Student: The target is the GTP-dependent dephospho-CoA kinase of a Hadesarchaea archaeon.

Target sequence: MRLPEHLRDRLKKPWGRVFPDMREALGYVRSLRPVRIVTVGDRVTATLLEEGVRPDVCVVDFKTLRSPLSGEERRRLEELDLPERRVVNPPAVLSRELWEAFDLPPPLKIVVEGEEDLATLAAVVKSPPGTVVLYGQPGEGVVVVEVERVRREVEALLREFGGGPPAPR

Starting minibinder: QNLPDFTDSERFLFFLFLRIFRRMERRLESDDGEDDEEFRERFERLSNSFFRFFKRIEERREEEESQ

The two are predicted to dock like this:
Amino acid sequence: MRLPEHLRDRLKKPWGRVFPDMREALGYVRSLRPVRIVTVGDRVTATLLEEGVRPDVCVVDFKTLRSPLSGEERRRLEELDLPERRVVNPPAVLSRELWEAFDLPPPLKIVVEGEEDLATLAAVVKSPPGTVVLYGQPGEGVVVVEVERVRREVEALLREFGGGPPAPR
Amino acid sequence: QNLPDFTDSERFLFFLFLRIFRRMERRLESDDGEDDEEFRERFERLSNSFFRFFKRIEERREEEESQ
């Protein structure tokens, strides 16, 4: 299975919501005055903490990084004391457990057994307006997602999952 | 070929899909094909959902331009 070439070409264009590192991303994020910050991924969560900012919700798996975090990054994640919900999410799925975890109030650490990539979709749909979601794009940096700018399109995409995840609201 | 630029929301979705697709391609290339058959089916369904979604966006834009 390979990504169609016409989609790859459309995705090569630069855009202004990807930042080379968390410090630059935070310059933009602070200007938005978000009501909630959600991080998806161990490294993006660790780098946010390194900048002295705590997420309201973080999604981590502690197991999927083949390039291990630095000792300091790991320590920061392990010392992050938020209420925790552990969920199972198999690869290529947005499970009911992961979907429903976003119903819990912040502050919250969602620990995923499996793959957490699709959690960004749940975070967009289930978070209130004014939420910002941060995730890492390998080779590109930190992606900043303003949920209200993308919510309608993500809801439409989730309907394409063919009865996939449990119904959003 | 120069297609219209993606909107901000389409761009976020394409970046997210690209990240997911690359990670899952790597998983398929690592070995152990038998235990991966359920994964391959799920990945194919997910990919098809994304492709259908993006095709629908293109069709909607073409209709709007014809008005």
């Amino acid at each position: 299975m390979r990504l169609p070439e016409h989609l790859r070409d459309r995705l090569k264009k630069p855009w202004g919501r990807v930042f080379p590192d968390m410090r630059e991303a935070l310059g933009y994020v602070r200007s938005l005055r978000p009501v909630r910050i959600v991080t998806v991924g161990d490294r993006v969560t660790a780098t946010l903490l390194e900048e002295g900012v705590r997420p309201d919700v973080c999604v981590v798996d502690f197991k999927t990084l083949r390039s291990p975090l630095s000792g300091e990054e790991r320590r920061r994640l392990e010392e992050l004391d938020l209420p925790e919900r552990r969920v199972v999410n198999p690869p290529a799925v947005l499970s009911r457990e992961l979907w429903e975890a976003f119903d819990l109030p912040p502050p919250l650490k969602i620990v995923v057994e499996g793959e957490e990539d699709l959690a960004t979709l749940a975070a967009v749909v289930k978070s209130p307006p004014g939420t910002v979601v941060l995730y890492g794009q390998p080779g590109e940096g930190v992606v900043v997602v303003e949920v209200e700018r993308v919510r309608r399109e993500v809801e439409a995409l989730l309907r394409e999952f063919g009865g996939g995840p449990p119904a959003p609201r | 070929q120069n297609l219209p630029d993606f909107t901000d929301s389409e761009r976020f979705l394409f970046f997210l899909f690209l990240r997911i697709f690359r990670r899952m391609e790597r998983r398929l290339e690592s070995d152990d094909g038998e235990d991966d058959e359920e994964f391959r089916e799920r990945f194919e369904r997910l990919s098809n959902s994304f492709f259908r979604f993006f095709k629908r966006i293109e069709e909607r834009r073409e209709e709007e331009e014809s008005q």

Every structure and binding outcome here is predicted, not measured.

The first design is R23V. In the binder's first helix, R23 forms salt bridges with the target's E115 and D117. What happens?

Tutor: It ranks lower than the starting design, which remains our reference. No reliable bound arrangement emerges. Valine is short and uncharged, so it probably leaves those acidic groups without a partner.

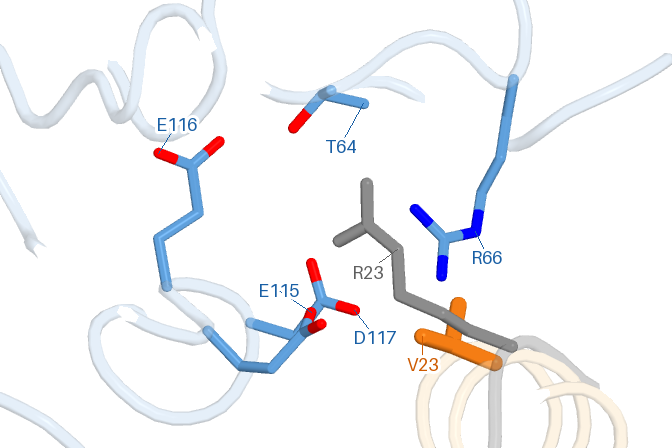
R23V near target E115 and D117, with the old side chain gray, the new one orange and target residues blue. Here and below, any dashes link polar atoms that lie close in one sampled model; the text goes by what most predictions agree on, which may be fewer bonds.

Student: What about F15I? On the same helix, F15 rests against target W15, V18 and Q137.

Tutor: The rank is about the same, so the reference stays. Isoleucine keeps only the contact with target W15, which suggests that the aromatic ring is dispensable here.

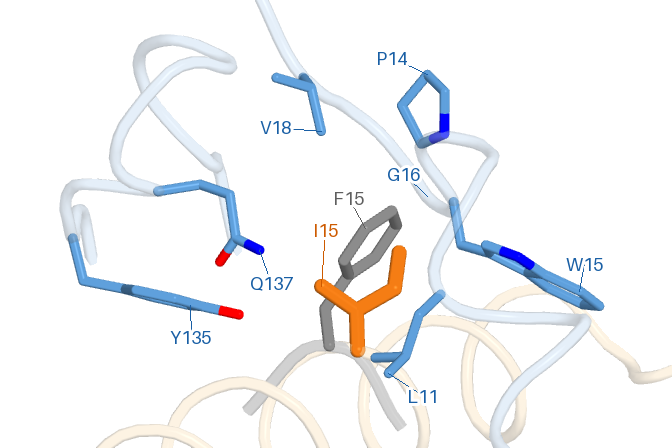
F15I with target W15, V18 and Q137.

Student: Next is F6S/R11W/R23Y. F6, in the binder's opening loop, touches target R10 and L11; R11 lies against target W15; and R23 has its salt bridges.

Tutor: This one ranks lower, with no dependable placement on the target. Removing the charge at binder position 23 again is a plausible cause, but the other substitutions could also contribute.

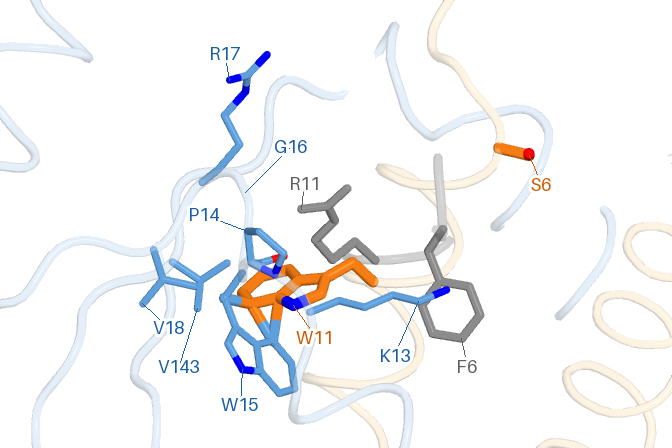
R11W and F6S, with target K13, P14 and W15.

Student: And F15M/F53Y? F15 meets target W15, V18 and Q137, while F53, in the second helix, lies against target E153, A156 and L157.

Tutor: It ranks higher and becomes the reference. Binder M15 touches target Q137. Y53 keeps the old ring's contacts and adds a hydrogen bond to target E153. Tyrosine seems suited to a spot where nonpolar surface meets a carboxylate, though neither substitution can be credited alone.

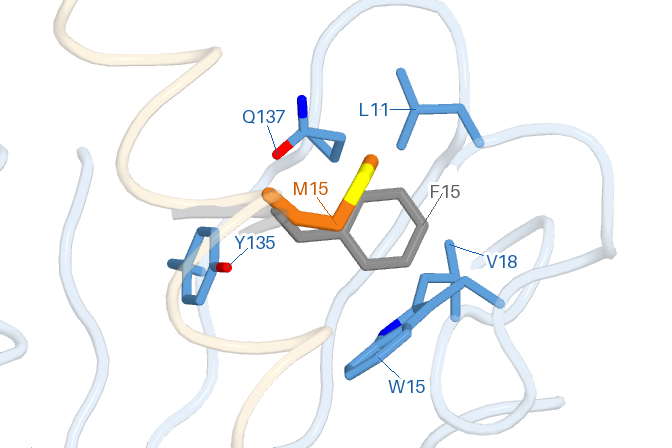
F15M with target W15, V18 and Q137.

Student: From there, F12M/R19K/E58H? F12 nestles among target W15, T120, Y135, V145, V150 and V154. R19 pairs with target D117, touches Y135 and hydrogen-bonds to the G136 backbone. E58 hydrogen-bonds to target H6.

Tutor: The design ranks lower and is set aside. K19 keeps the salt bridge and hydrogen bond, but H58 has no lasting contact. M12 retains target V145 and V150 and gains R17 and a backbone hydrogen bond to Y135, while losing W15, T120 and V154. Poorer filling of that pocket may matter, as may the lost bond to H6.

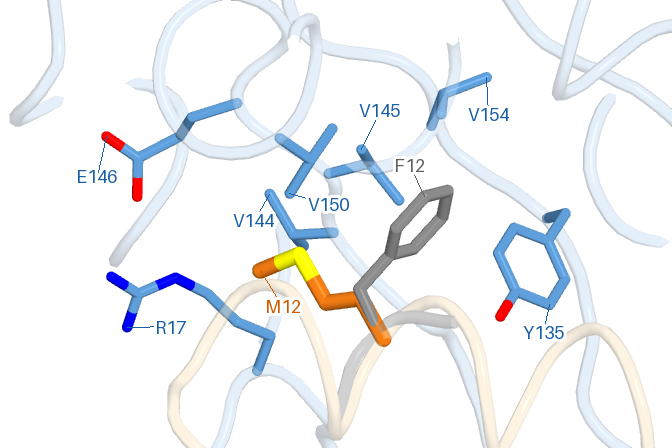
F12M with target R17, Y135, V145 and V150.

Student: How does L16I/F43N fare? L16 sits against target T120 and L121, and F43, in the second helix, only grazes target A92.

Tutor: It ranks far lower, and the complex cannot be modelled with confidence. Isoleucine branches close to the backbone and may fit poorly where leucine sat. Asparagine could also weaken the packing between the binder's own helices. The two effects cannot be separated.

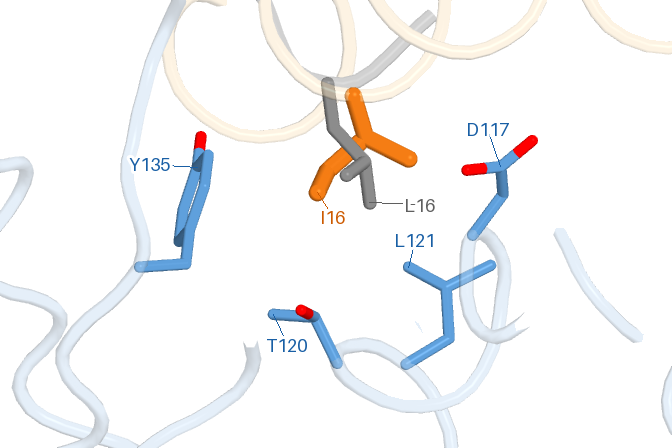
L16I with target T120 and L121.

Student: Then R23K/E25W/E58Q. R23 pairs with target E115 and D117, E25 brushes target M1, and E58 bonds to target H6.

Tutor: The rank is essentially unchanged, and we keep the reference. K23 preserves both salt bridges, while W25 and Q58 make no consistent contact. Unlike valine or tyrosine, lysine still offers a positive charge, which is probably what this acidic patch needs.

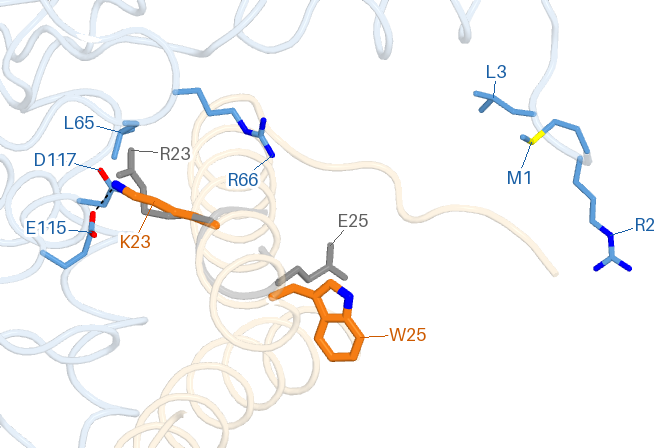
R23K and E25W, with target M1, E115 and D117.

Student: What of L3N/E29W/F50I? Binder L3, in the opening loop, skims target D9 and R10. E29 has no regular contact, and F50, in the second helix, leans on target L157.

Tutor: This ranks far lower, without a trustworthy bound structure. Isoleucine may fail to fill the space that the ring occupied beside target L157, but with three substitutions together that is only a guess.

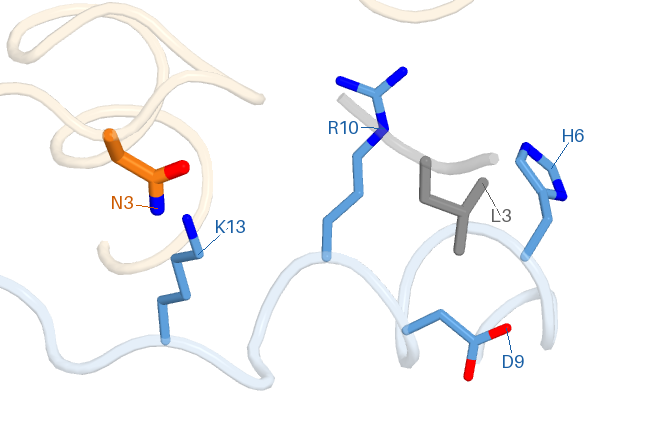
L3N laid onto the reference's pose, near target D9 and R10.

Student: Now F14Q/S49W/R52Y. F14 touches target L7 and L11. S49 lies by target E160 and F161; both it and R52 hydrogen-bond to the E160 backbone, and R52 also forms a salt bridge with E160.

Tutor: It comes out about level, so the reference stands. Q14 still reaches both leucines. The bonds to target E160 disappear and Y52 has no stable contact, but W49 lies against target L157, L158 and F161. Added nonpolar contact may offset the lost polar bonds.

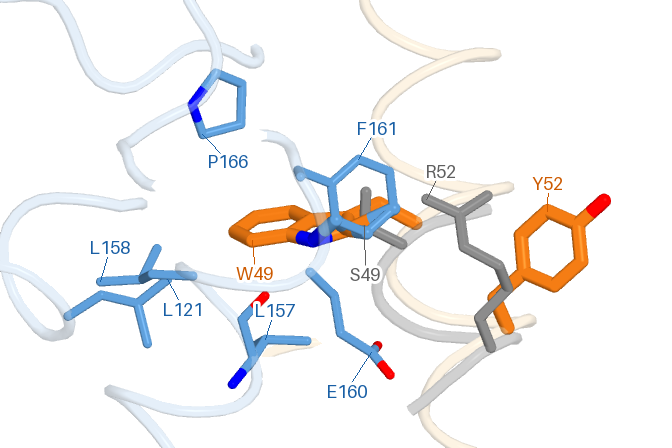
S49W and R52Y, with target L157, L158, E160 and F161.

Student: And F6M/F14L/R42Q? F6 contacts target R10, and F14 target L7 and L11. R42, in the second helix, touches target V93 and hydrogen-bonds to the P91 backbone.

Tutor: That design ranks lower and is dropped. M6 and L14 keep the same partners, and Q42 still touches target V93 but loses the hydrogen bond. Glutamine may be too short to reach that backbone, although losing two aromatic rings could count as well.

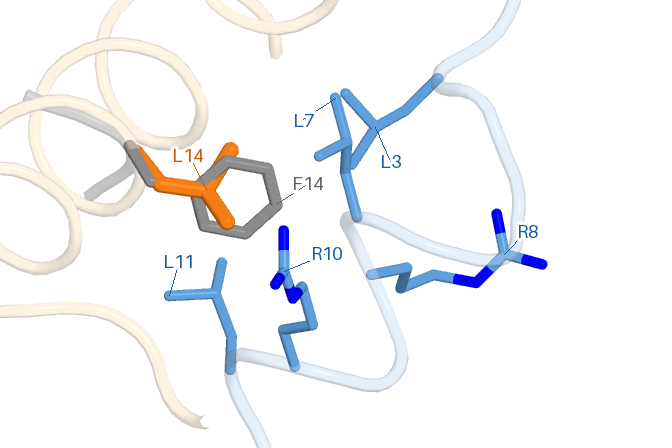
F14L with target L7 and L11.

Student: What does E58S do alone, given that E58 bonds to target H6?

Tutor: It ranks lower, leaving the reference in place. Serine makes only a glancing contact with H6, and binder D5 and L18 lose contacts with target K13 and L3. Yet the design with E58Q also lost the hydrogen bond and held level, so that bond does not fully explain the result. Side-chain length may play a part.

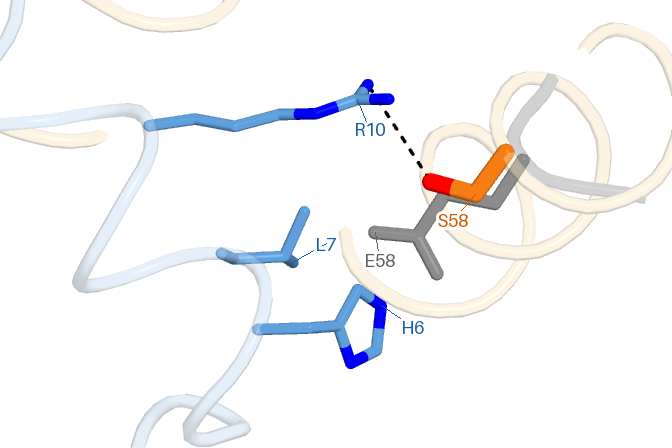
E58S with target H6, L7 and R10.

Student: And R19K alone? R19 has its salt bridge to target D117, its contact with Y135 and its bond to the G136 backbone.

Tutor: This ranks higher and is the new reference. K19 keeps all of those and fits against target D117 and P138, while binder M15 gains a backbone hydrogen bond to target Q137. The slimmer lysine tip may suit this site better. It also suggests that F12M, E58H or both pulled down the earlier design containing R19K.

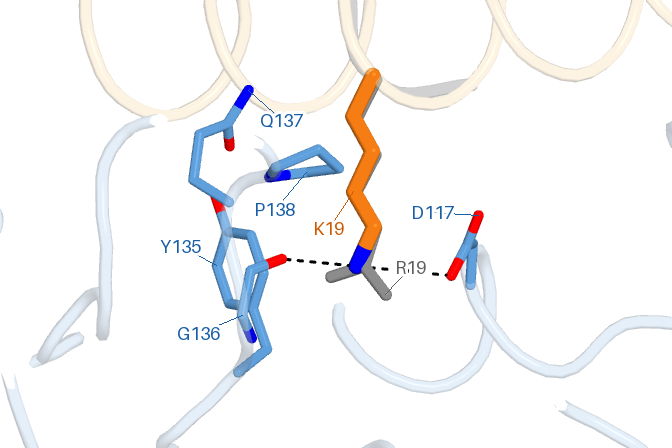
R19K with target D117, Y135, G136 and P138.

Student: Next comes L3A/F51H. Binder L3 lightly touches target H6 and R10, and F51, in the second helix, rests on target M1 and P4.

Tutor: There is no real change in rank, so neither is kept. A3 still grazes target R10, and H51 retains P4 but loses M1. Binder E58 also loses its bond to target H6. These contacts appear to be fairly forgiving.

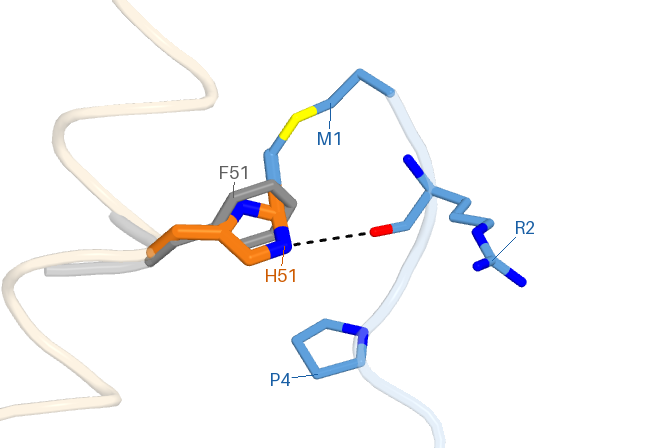
F51H with target M1, R2 and P4.

Student: How about D8E/R23K/R56K? Each has salt bridges to the target: D8, early in the first helix, with R149; R23 with E115 and D117; and R56, in the second helix, with E160.

Tutor: The design ranks higher, and all three go into the reference. Both lysines keep their salt bridges, whereas E8 loses its own and only brushes target W15, R17 and R149. Every charge is conserved, and the contacts do not explain the gain or show which substitution provides it.

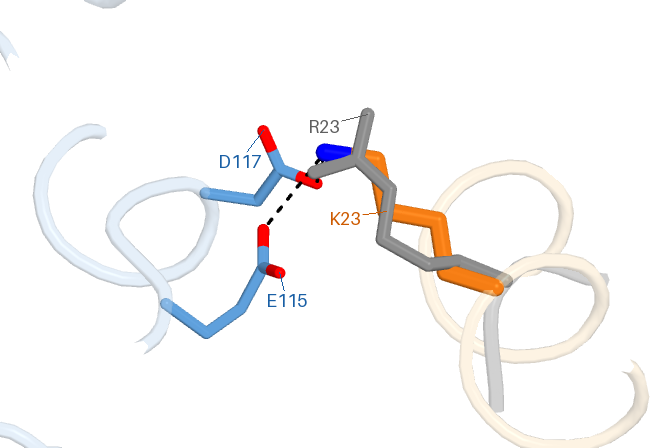
R23K with target E115 and D117.

Student: What about R22A? R22, in the first helix, has no persistent contact with the target.

Tutor: It ranks about the same and is not carried forward. Alanine has no lasting contact either, so this position probably adds little to the interface, although contacts shift in the binder's opening loop.

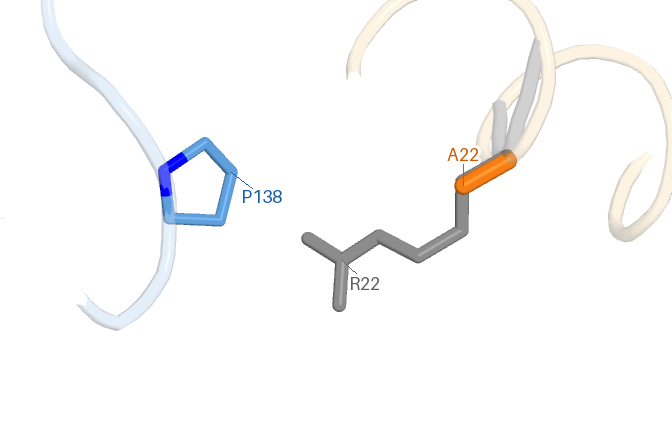
R22A near target P138.

Student: And F17L/R22Y/F39H? F17 touches target L3, R22 has no regular partner, and F39, in the second helix, rests on target P91.

Tutor: It ranks lower. L17 and H39 keep the same partners, and Y22 gains target P138, but binder D5 loses its salt bridge to target K13 and binder L13 loses target V154. Leucine and histidine may cover their nonpolar partners less well than phenylalanine, though no single cause is isolated.

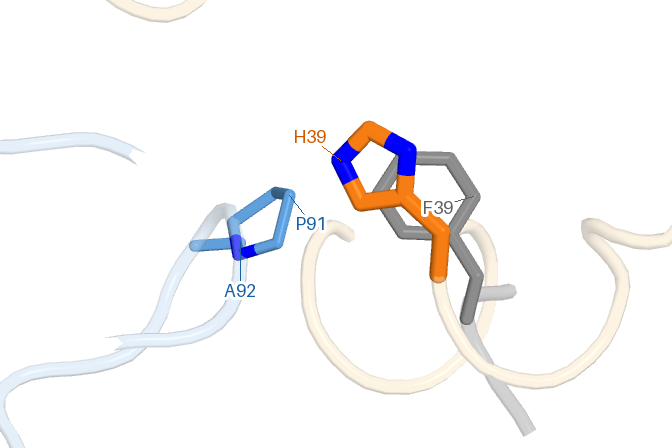
F39H with target P91 and A92.

Student: Which design is best overall?

Tutor: The one combining D8E/F15M/R19K/R23K/F53Y/R56K. It ranks far higher than the start, and its interface is predicted with confidence.

Final sequence: QNLPDFTESERFLFMLFLKIFRKMERRLESDDGEDDEEFRERFERLSNSFFRYFKKIEERREEEESQ

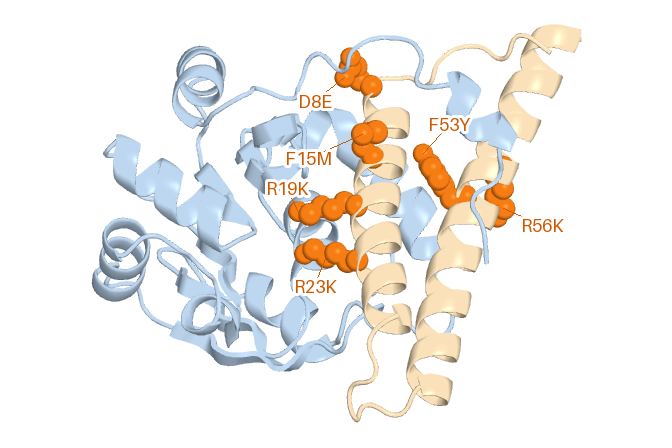
The final complex, with the target pale blue, the binder pale orange and the side chains that differ from the start as orange spheres.

Student: So what does this target want from a binder?

Tutor: The predictions favor a nonpolar helical face with positive charges beside it. In the first helix, F12, L13, L16 and I20 cover target L118, T120, L121, Y135, V145, V150 and V154, while F14, F17 and F21 meet the target's N-terminal stretch. In the second, F39 and R42 hold the loop around target P91, L46 and F50 meet target F161 and L157, and Y53 offers a hydroxyl to target E153.

The acidic patch at target E115 and D117 favors positive side chains at binder positions 19 and 23. Lysine is preferred at 19, the only gain traced to a single substitution, and either lysine or arginine serves at 23. Binder R52 and K56 pair with target E160, though R52 appears replaceable alongside a tryptophan at 49. Positions 15, 22 and 51 seem to allow some variety.

The predictions argue against removing the charge at 23 or shortening E58 to serine. They also suggest caution in replacing F12, L16, F17, F39, R42, F43 or F50, although that evidence comes only from designs with several substitutions.